The target is a stress-response A/B barrel domain-containing protein from Gammaproteobacteria.

Target sequence: MFHMLSCFNLKSGVTINDFQKALAILDAHLKDINMLYSTGNIGRRKRYRIMDTDDERSHEYFFVMTFSDLSQCDRSIEYVYSEEEPGYSIHRAVWTKVDNPIFICWEDI

Starting antibody Fv, numbered sequentially along each chain: VH: EVQLVESGGGLVQPGGSLRLSCATSGFNISKYSMSWVRQAPGKGLVWIGEVNSRRDEANYTPSLKDQFTISRDNAKNTLYLQMNSLRAEDTAVYYCTRFYIIVDDDDVELTYYWGQGTLVTVSS VL: DIQMTQSPSSLSASVGDRVTITCRASQDIYSNLNWYQQKPGKAPKLLIYYANFLQSGVPSRFSGSGSGTDFTFTISSLQPEDIATYYCQQDYIGIWTFGQGTKLEIK

Computed backbone of the complex, before any changes:
């Protein structure tokens, strides 16, 4: 499986519920068209003792999208950046709510 | 206005075949997956399967896979359910349903449209 | 194969009562759970999606909660028009599974 961690902060005036609703709709749509396997829960960063060793990132929220393979991820990315509706508006509804998103990808061994 | 209308239901003998249709209007059927769901009299809802918007491949409830075939004709905006080797337990109301995204500026909303259903009765 | 166990199978309550229906998934589905209302002779109607978001036009007395495997549907103050069968449905991975339904009746 291929995974993408999204790290983000919310824009001023945006609640985590606003973001969750937009993310739920993106998840439902991409699964519906076979361009996503699953979306994990949104997590909030906890500065756990000395184990939280990353002092470069200030992102408060995280979630993982999982794709069946790299090919599914490539098709999904091509679609959401293609300006094709409804994917264009659904994708914008998520990412216009955040500041400075960072994405980290990996593949299962 | 989005509308889904099932047709093709009726009385069929055990071992027979039947093809159901779901006519759609007010929307581009090729952009969304479409599903069939059935409900036996007095029983719960059972998902049969869907056809994906990006390819003609259908996904099925595993126990029903050998008996049913879902297809669509994008030019006619119509979804089909081919049913074979019918048995009494296949007596049900058959619904088509469709995933839909409502876009309003920067806001999106999810919904499902359902048809009114068509009755299939399998009886001698 | 994700199984949904819905409880109770039937329920009788008075107007104004708080009604609670539960749904348990056989595996973690995160928040990928929907709630439907079905009135006799009618197609199902979506009330709640993604465990707790109210569909547009649905009265605020309806609510949902939960994540993972355990989910709850609540009617805060039962109304006569709420007589229906209620279904949970998971859509986590490619295949839909419905709970067996809860038939709600007014005393």
């Amino acid at each position: 499986m291929f995974h993408m961690l999204s790290c983000f902060n919310l824009k001023s005036g945006v609640t985590i519920n606003d973001f969750q609703k937009a993310l739920a709709i993106l998840d439902a749509h991409l699964k519906d068209i076979n361009m996503l396997y699953s979306t994990g829960n949104i997590g909030r960063r906890k500065r756990y003792r000395i184990m939280d060793t990353d002092d470069e990132r200030s992102h408060e929220y995280f979630f993982v999208m999982t794709f069946s393979d790299l090919s599914q991820c490539d098709r999904s990315i091509e679609y959401v950046y293609s300006e094709e509706e409804p994917g264009y508006s659904i994708h914008r509804a998520v990412w216009t709510k955040v500041d400075n998103p960072i994405f980290i990808c990996w593949e299962d061994i | 206005e989005v509308q889904l209308v099932e047709s093709g239901g009726g009385l069929v003998q055990p071992g027979g075949s039947l093809r159901l249709s779901c006519a759609t209007s007010g929307f581009n059927i090729s952009k969304y997956s479409m599903s069939w769901v059935r409900q036996a009299p007095g029983k719960g809802l059972v998902w049969i399967g869907e056809v994906n918007s990006r390819r003609d491949e259908a996904n099925y409830t595993p126990s029903l896979k050998d008996q049913f075939t879902i297809s669509r004709d994008n030019a006619k905006n119509t979804l089909y359910l081919q049913m074979n080797s019918l048995r009494a337990e296949d007596t049900a109301v058959y619904y088509c349903t469709r995933f839909y995204i409502i876009v309003d500026d920067d806001d999106v909303e999810l919904t499902y449209y359902w048809g009114q259903g068509t009755l299939v009765t399998v009886s001698s | 194969d994700i199984q949904m166990t819905q409880s109770p199978s039937s329920l009788s309550a008075s107007v104004g009562d708080r009604v609670t229906i539960t749904c348990r998934a056989s595996q973690d589905i995160y928040s990928n759970l929907n709630w439907y209302q079905q009135k006799p002779g009618k197609a199902p109607k979506l009330l709640i999606y993604y465990a707790n978001f109210l569909q547009s036009g649905v009265p605020s007395r309806f609510s949902g909660s939960g994540s993972g495997t355990d989910f709850t549907f609540t009617i805060s103050s039962l109304q006569p028009e709420d007589i229906a069968t209620y279904y949970c449905q998971q859509d986590y991975i490619g295949i839909w599974t419905f709970g067996q339904g809860t038939k709600l009746e007014i005393k």

All structures and effects here come from computational prediction, not from an assay.

## Variant 1

What does VL Y30Q do in CDR-L1?

Result: Predicted binding is essentially unchanged, and the starting design remains the running best. Tyrosine rests against target G40 and N41, whereas glutamine only grazes that loop. Contacts from VL D91 and Y92 also go, so the tyrosine appears dispensable.

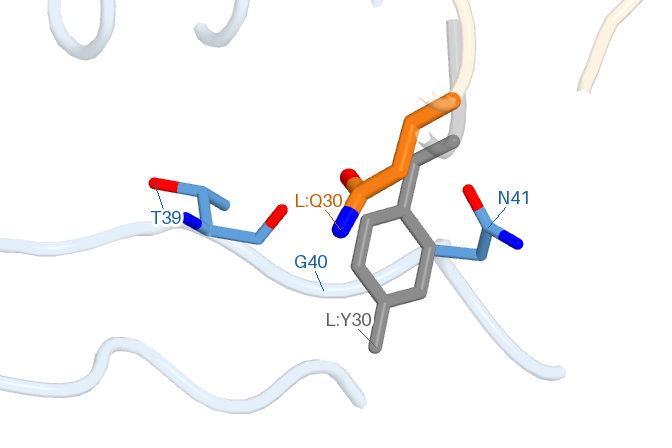
VL Y30Q beside target T39, G40 and N41, with the old side chain gray, the new one orange and target residues blue. The close-ups each come from a single predicted structure, whose polar contacts are dashed; only those that persist from model to model count as bonds in the text.

## Variant 2

How does VH F99L + VL I93H fare, with one substitution in each CDR3?

Result: Predicted binding is improved, making this the running best. The smaller leucine gives up target H29 but still meets A28 and D32. Histidine keeps isoleucine's contact with target Y37 and adds a hydrogen bond to it. That bond may help, though neither substitution is tried alone.

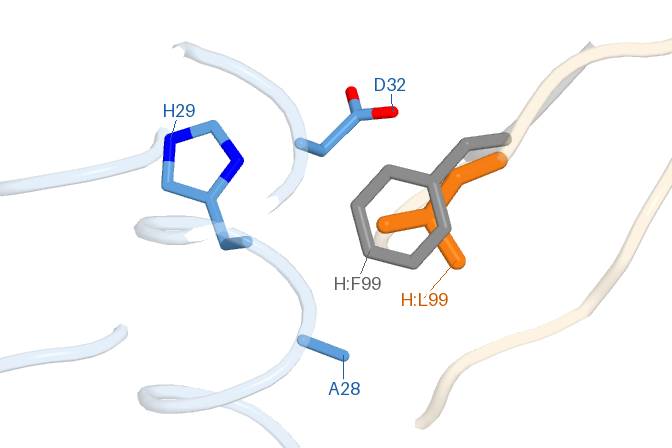
VH F99L with target A28, H29 and D32.

## Variant 3

What happens with two threonines, VH N52T + VH L99T?

Result: The pair is computed to be unfavorable. VH N52 hydrogen-bonds to the backbone of target D32 and I33, while VH L99 lies against A28 and D32. Both threonines make only glancing contact, probably because they are too short. A new bond from VH E57 to target N34 does not compensate.

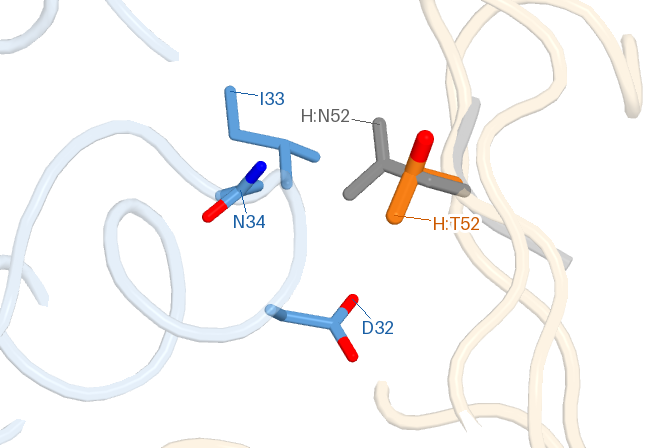
VH N52T with target D32, I33 and N34.

## Variant 4

What follows from VH Y32T + VH S33D in CDR-H1?

Result: Predicted binding is reduced. Threonine loses the tyrosine's contact with target P86. Aspartate gives up serine's hydrogen bond to the target D32 backbone and places a negative charge beside that acidic residue. Lost packing and repulsion could both contribute.

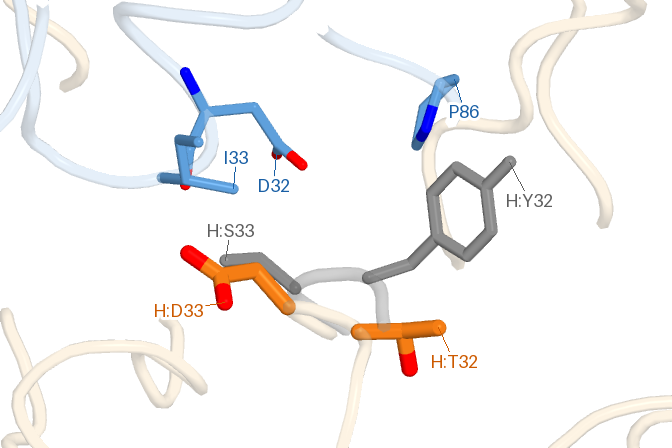
VH Y32T + VH S33D with target D32, I33 and P86.

## Variant 5

What is the effect of one added hydroxyl, VL F53Y, in CDR-L2?

Result: It is computed to be unfavorable. Tyrosine keeps phenylalanine's contacts with target Q20 and K21 and adds hydrogen bonds to N17 and the K21 backbone. The contacts do not explain the decline; extra hydrogen bonds need not be a gain.

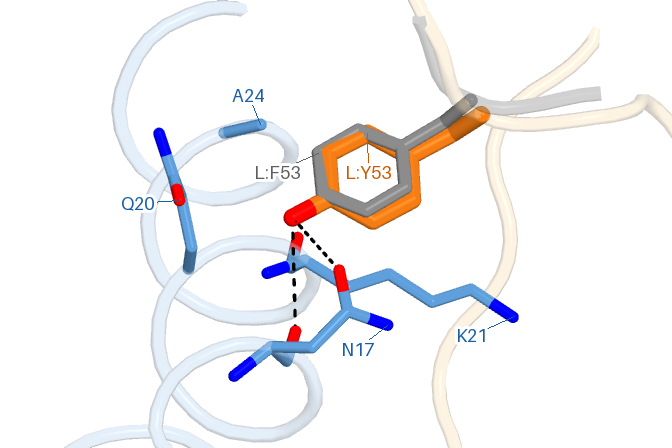
VL F53Y with target N17, Q20, K21 and A24.

## Variant 6

Does the choice of positive side chain matter in CDR-H2, with VH R54K?

Result: Predicted binding stays about the same, and arginine is retained. It forms a salt bridge with target E84 and leans on I33, M35 and Y79, while lysine merely brushes E84. Those contacts apparently contribute less than their appearance suggests.

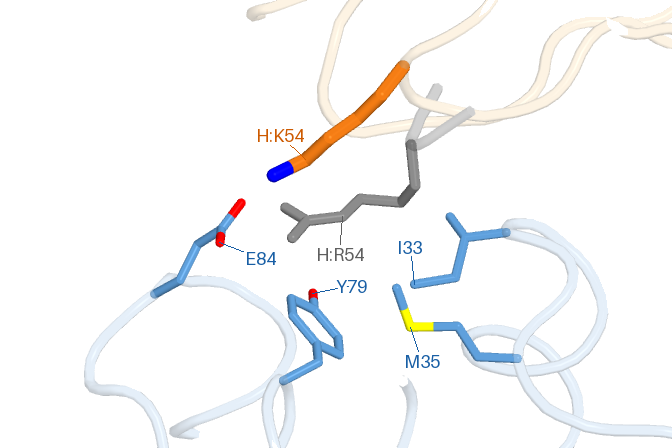
VH R54K with target I33, M35, Y79 and E84.

## Variant 7

How does CDR-H3 respond to VH D106S + VH L110N?

Result: Predicted binding is sharply reduced. The model cannot place the antibody reliably, so the new contacts are unknown. In the running best, VH D106 pairs with target R92 and VH L110 covers target I25. Removing a salt bridge and making a hydrophobic contact polar are both plausible costs.

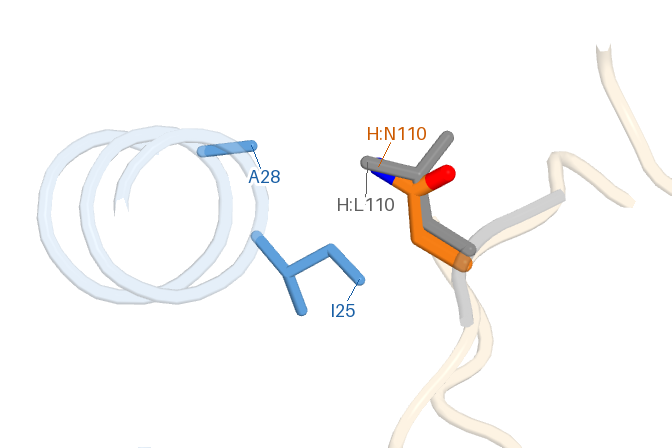
VH L110N with target I25 and A28.

## Variant 8

What about VL Y49K + VL Y50R, where the framework meets CDR-L2?

Result: This is computed to be strongly unfavorable, with no dependable binding arrangement. VL Y49 originally skims target K21 and I25, and VL Y50 sits against Q20 and A24. Two flexible, positive side chains may suit this partly nonpolar helix poorly, especially near target K21.

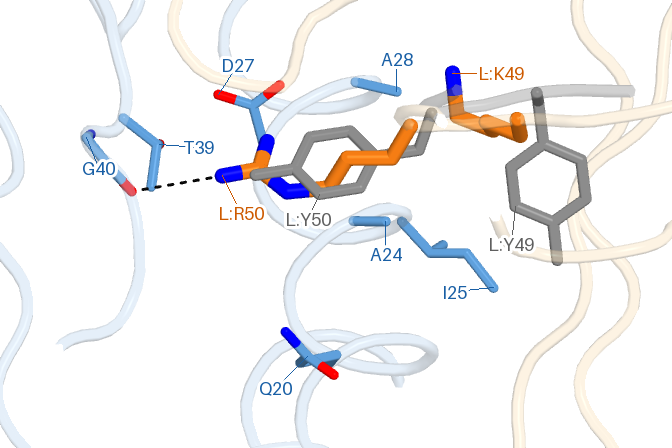
VL Y49K + VL Y50R with target residues including Q20, A24 and I25.

## Variant 9

Where does VH L110G + VL Y50F lead?

Result: Predicted binding is greatly reduced. Phenylalanine preserves the tyrosine's contacts with target Q20 and A24, but glycine leaves I25 almost untouched, and VH L99 loses target D32. Suspicion falls on the missing leucine, as it is also replaced in variant 7, although neither variant isolates it.

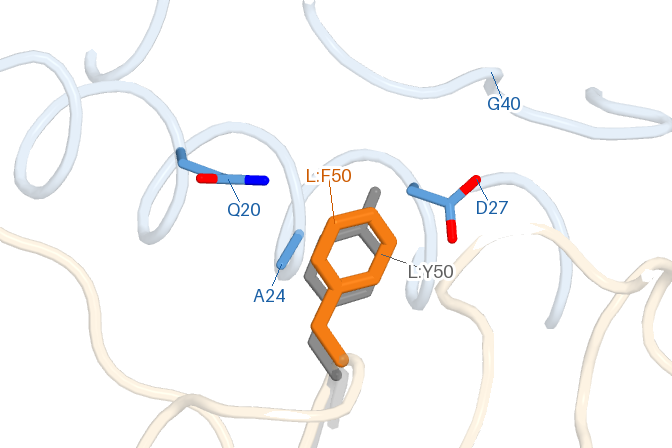
VL Y50F with target Q20, A24, D27 and G40.

## Variant 10

What comes of VH S53A + VL N52K, one in each CDR2?

Result: The combination is computed to be favorable and becomes the running best. Alanine settles against target I33, which serine hardly reaches. Lysine hydrogen-bonds to target N17 and Q20, where asparagine has no stable contact. A nonpolar match and a longer polar reach may each help.

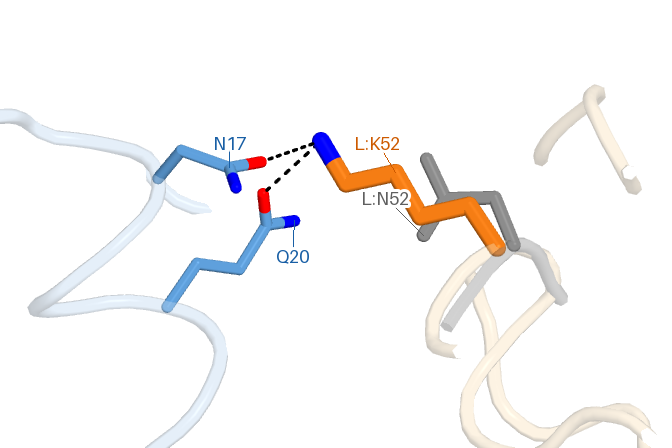
VL N52K with target N17 and Q20.

## Variant 11

How do VH S33N + VH R55A compare with the running best?

Result: Predicted binding is reduced. Asparagine reproduces serine's contacts with target D32, including the backbone hydrogen bond. Alanine removes a positive charge near target R75, which might be expected to help. The contacts leave this outcome unexplained.

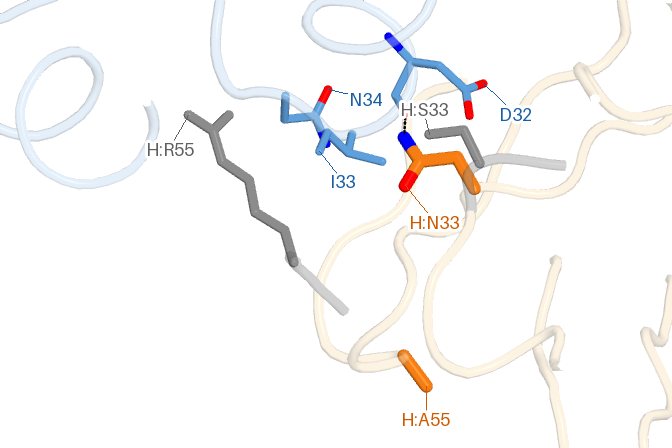
VH S33N + VH R55A near target D32, I33 and N34.

## Variant 12

What does VL Y49F + VL F53L do in and beside CDR-L2?

Result: The pair is computed to be unfavorable. VL F49 sits more firmly on target A24 than the tyrosine does, but leucine keeps only K21, losing Q20. VH I101 and V108 also lose target H29 and S89, respectively. Thinner packing may be responsible.

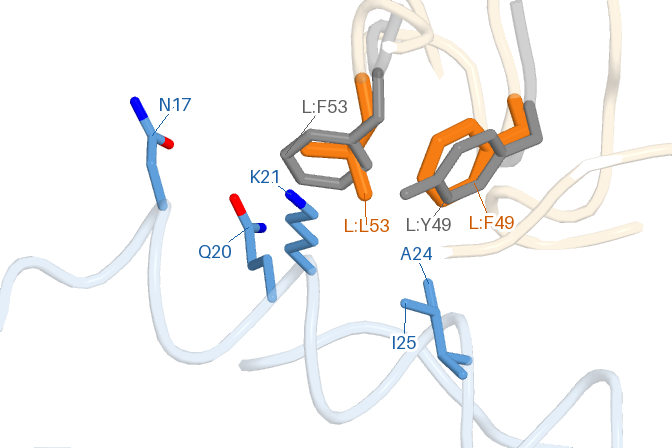
VL Y49F + VL F53L with target N17, Q20, K21, A24 and I25.

## Variant 13

What happens when CDR-H3 gains two aromatics, VH L99Y + VH V108W?

Result: Predicted binding is reduced by a large margin. Tyrosine trades target A28 for contact and a hydrogen bond with H29. Tryptophan meets the same target residues as valine: I25, S89, I90 and A93. However, VH I101, V103 and L110 lose target P86, S89 and I25, respectively, suggesting that the bulk displaces neighbors.

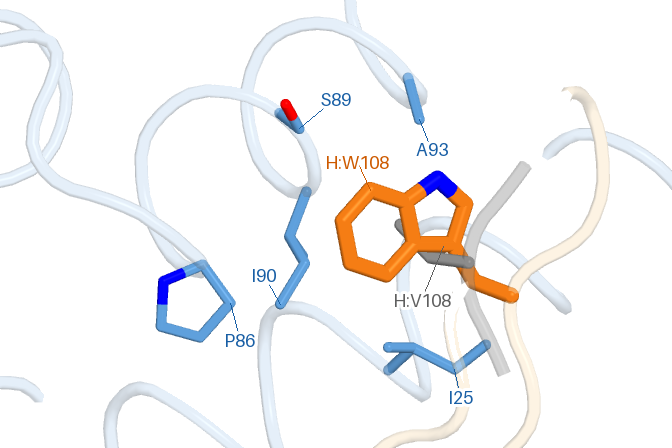
VH V108W with target I25, P86, S89, I90 and A93.

## Variant 14

What does VL N32K do in CDR-L1?

Result: Predicted binding is improved, and this becomes the running best. Asparagine hydrogen-bonds to target K31; lysine instead lies along D27 and bonds to both the side chain and backbone of T39. VL Y92 also gains a backbone hydrogen bond with target S38. This substitution stands alone and earns the credit, probably through its longer reach.

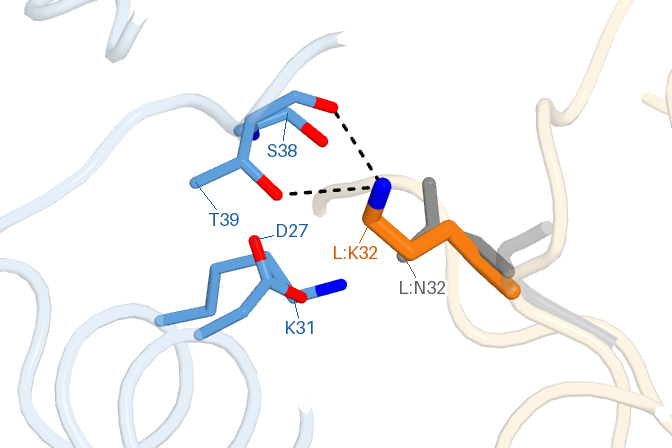
VL N32K with target D27, K31, S38 and T39.

## Variant 15

How does VH V108F + VL Y30Q fare?

Result: It is computed to be unfavorable. Both new side chains keep their predecessors' target contacts, yet VH I101 and V103 again lose target P86 and S89, and VH S33 loses its packing with target D32. Since VL Y30Q is neutral in an earlier background, crowding at VH 108 is the likelier cause.

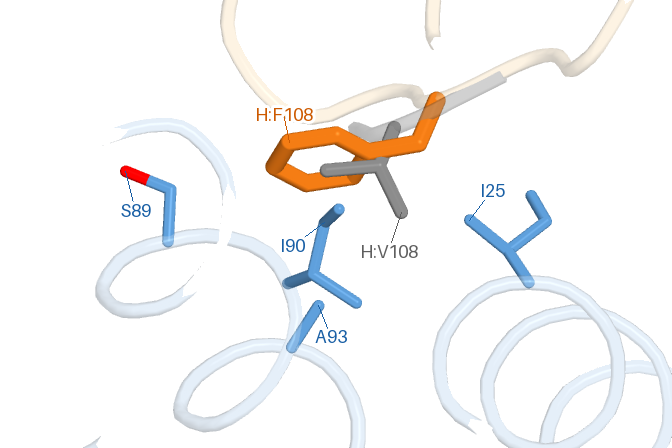
VH V108F with target I25, S89, I90 and A93.

## Variant 16

What follows from two hydrophobic substitutions, VH S33F + VH N52L?

Result: Predicted binding is severely reduced. Phenylalanine contacts target D32 and N34, bonding to D32 only backbone to backbone. Leucine loses asparagine's already faint contact with N34. VL K32 and D91 lose hydrogen bonds to target T39 and K31, so the ring may shift the whole interface. New salt bridges to target D27 and E84 do not offset this.

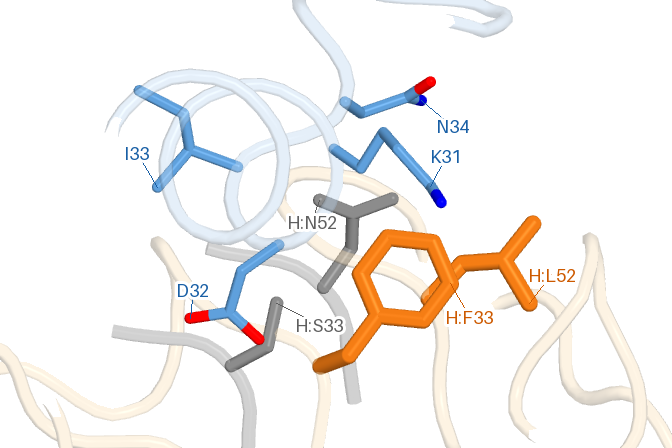
VH S33F + VH N52L with target K31, D32, I33 and N34.

## Variant 17

And VH I101L + VL D91F, in the two CDR3 loops?

Result: This is computed to be highly unfavorable. Leucine retains target H29 and I90 but loses isoleucine's contacts with I25 and P86. Phenylalanine forfeits aspartate's backbone hydrogen bond with target K31, and VH V103 and V108 both leave target S89. Either substitution could disturb the fit.

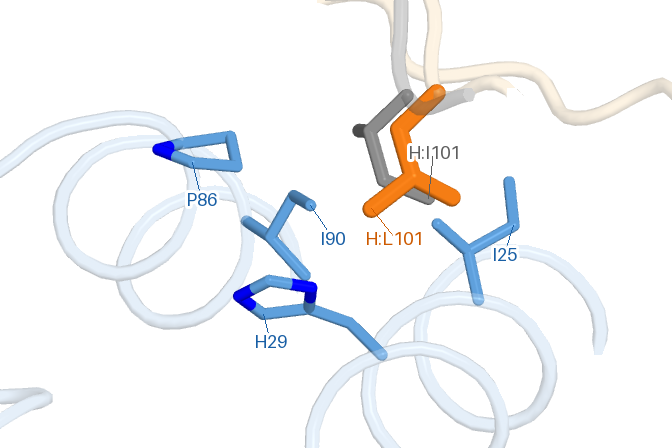
VH I101L with target I25, H29, P86 and I90.

## What this target wants

The best design overall is variant 14, carrying VH S53A + VH F99L + VL N32K + VL N52K + VL I93H. Its predicted binding is much improved over the start, with a confidently modelled interface.

Final sequences: VH: EVQLVESGGGLVQPGGSLRLSCATSGFNISKYSMSWVRQAPGKGLVWIGEVNARRDEANYTPSLKDQFTISRDNAKNTLYLQMNSLRAEDTAVYYCTRLYIIVDDDDVELTYYWGQGTLVTVSS VL: DIQMTQSPSSLSASVGDRVTITCRASQDIYSKLNWYQQKPGKAPKLLIYYAKFLQSGVPSRFSGSGSGTDFTFTISSLQPEDIATYYCQQDYHGIWTFGQGTKLEIK

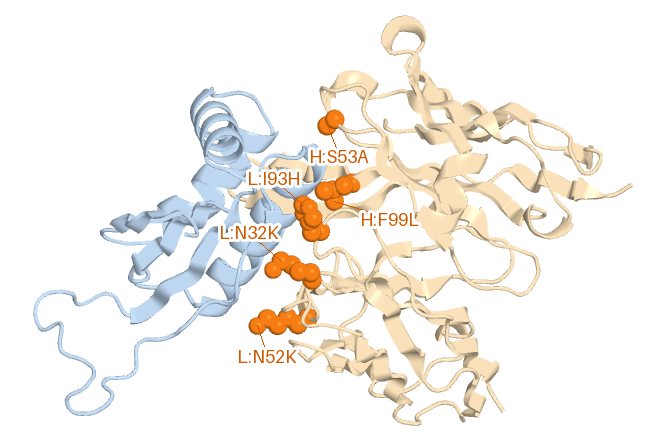
The final complex, with the target pale blue, the binder pale orange and side chains that differ from the start as orange spheres.

The predictions favor medium-sized aliphatic side chains in CDR-H3. VH L99, I101, V103, V108 and L110 cover the target helices around I25, A28, P86, I90 and A93. Avoid aromatics at VH 108 and polar or missing side chains at VH 110, bearing in mind that these lessons come from paired substitutions.

Around that core, the predictions favor polar groups that reach their partners: VL K32 to target T39, the best-supported gain, VL K52 to target N17 and Q20, and VL H93 to target Y37. Keep VL D91 by target K31, VL Y50 and F53 against the target's Q20–A24 stretch, and small VH S33 and A53 beside target D32 and I33.

VL 30 tolerates glutamine, and VH 54 tolerates lysine. Be wary of acid or bulk at VH 33, paired positive charges at VL 49 and 50, and a hydroxyl at VL 53. The predictions favor preserving the fit of neighboring residues over simply adding hydrogen bonds or salt bridges.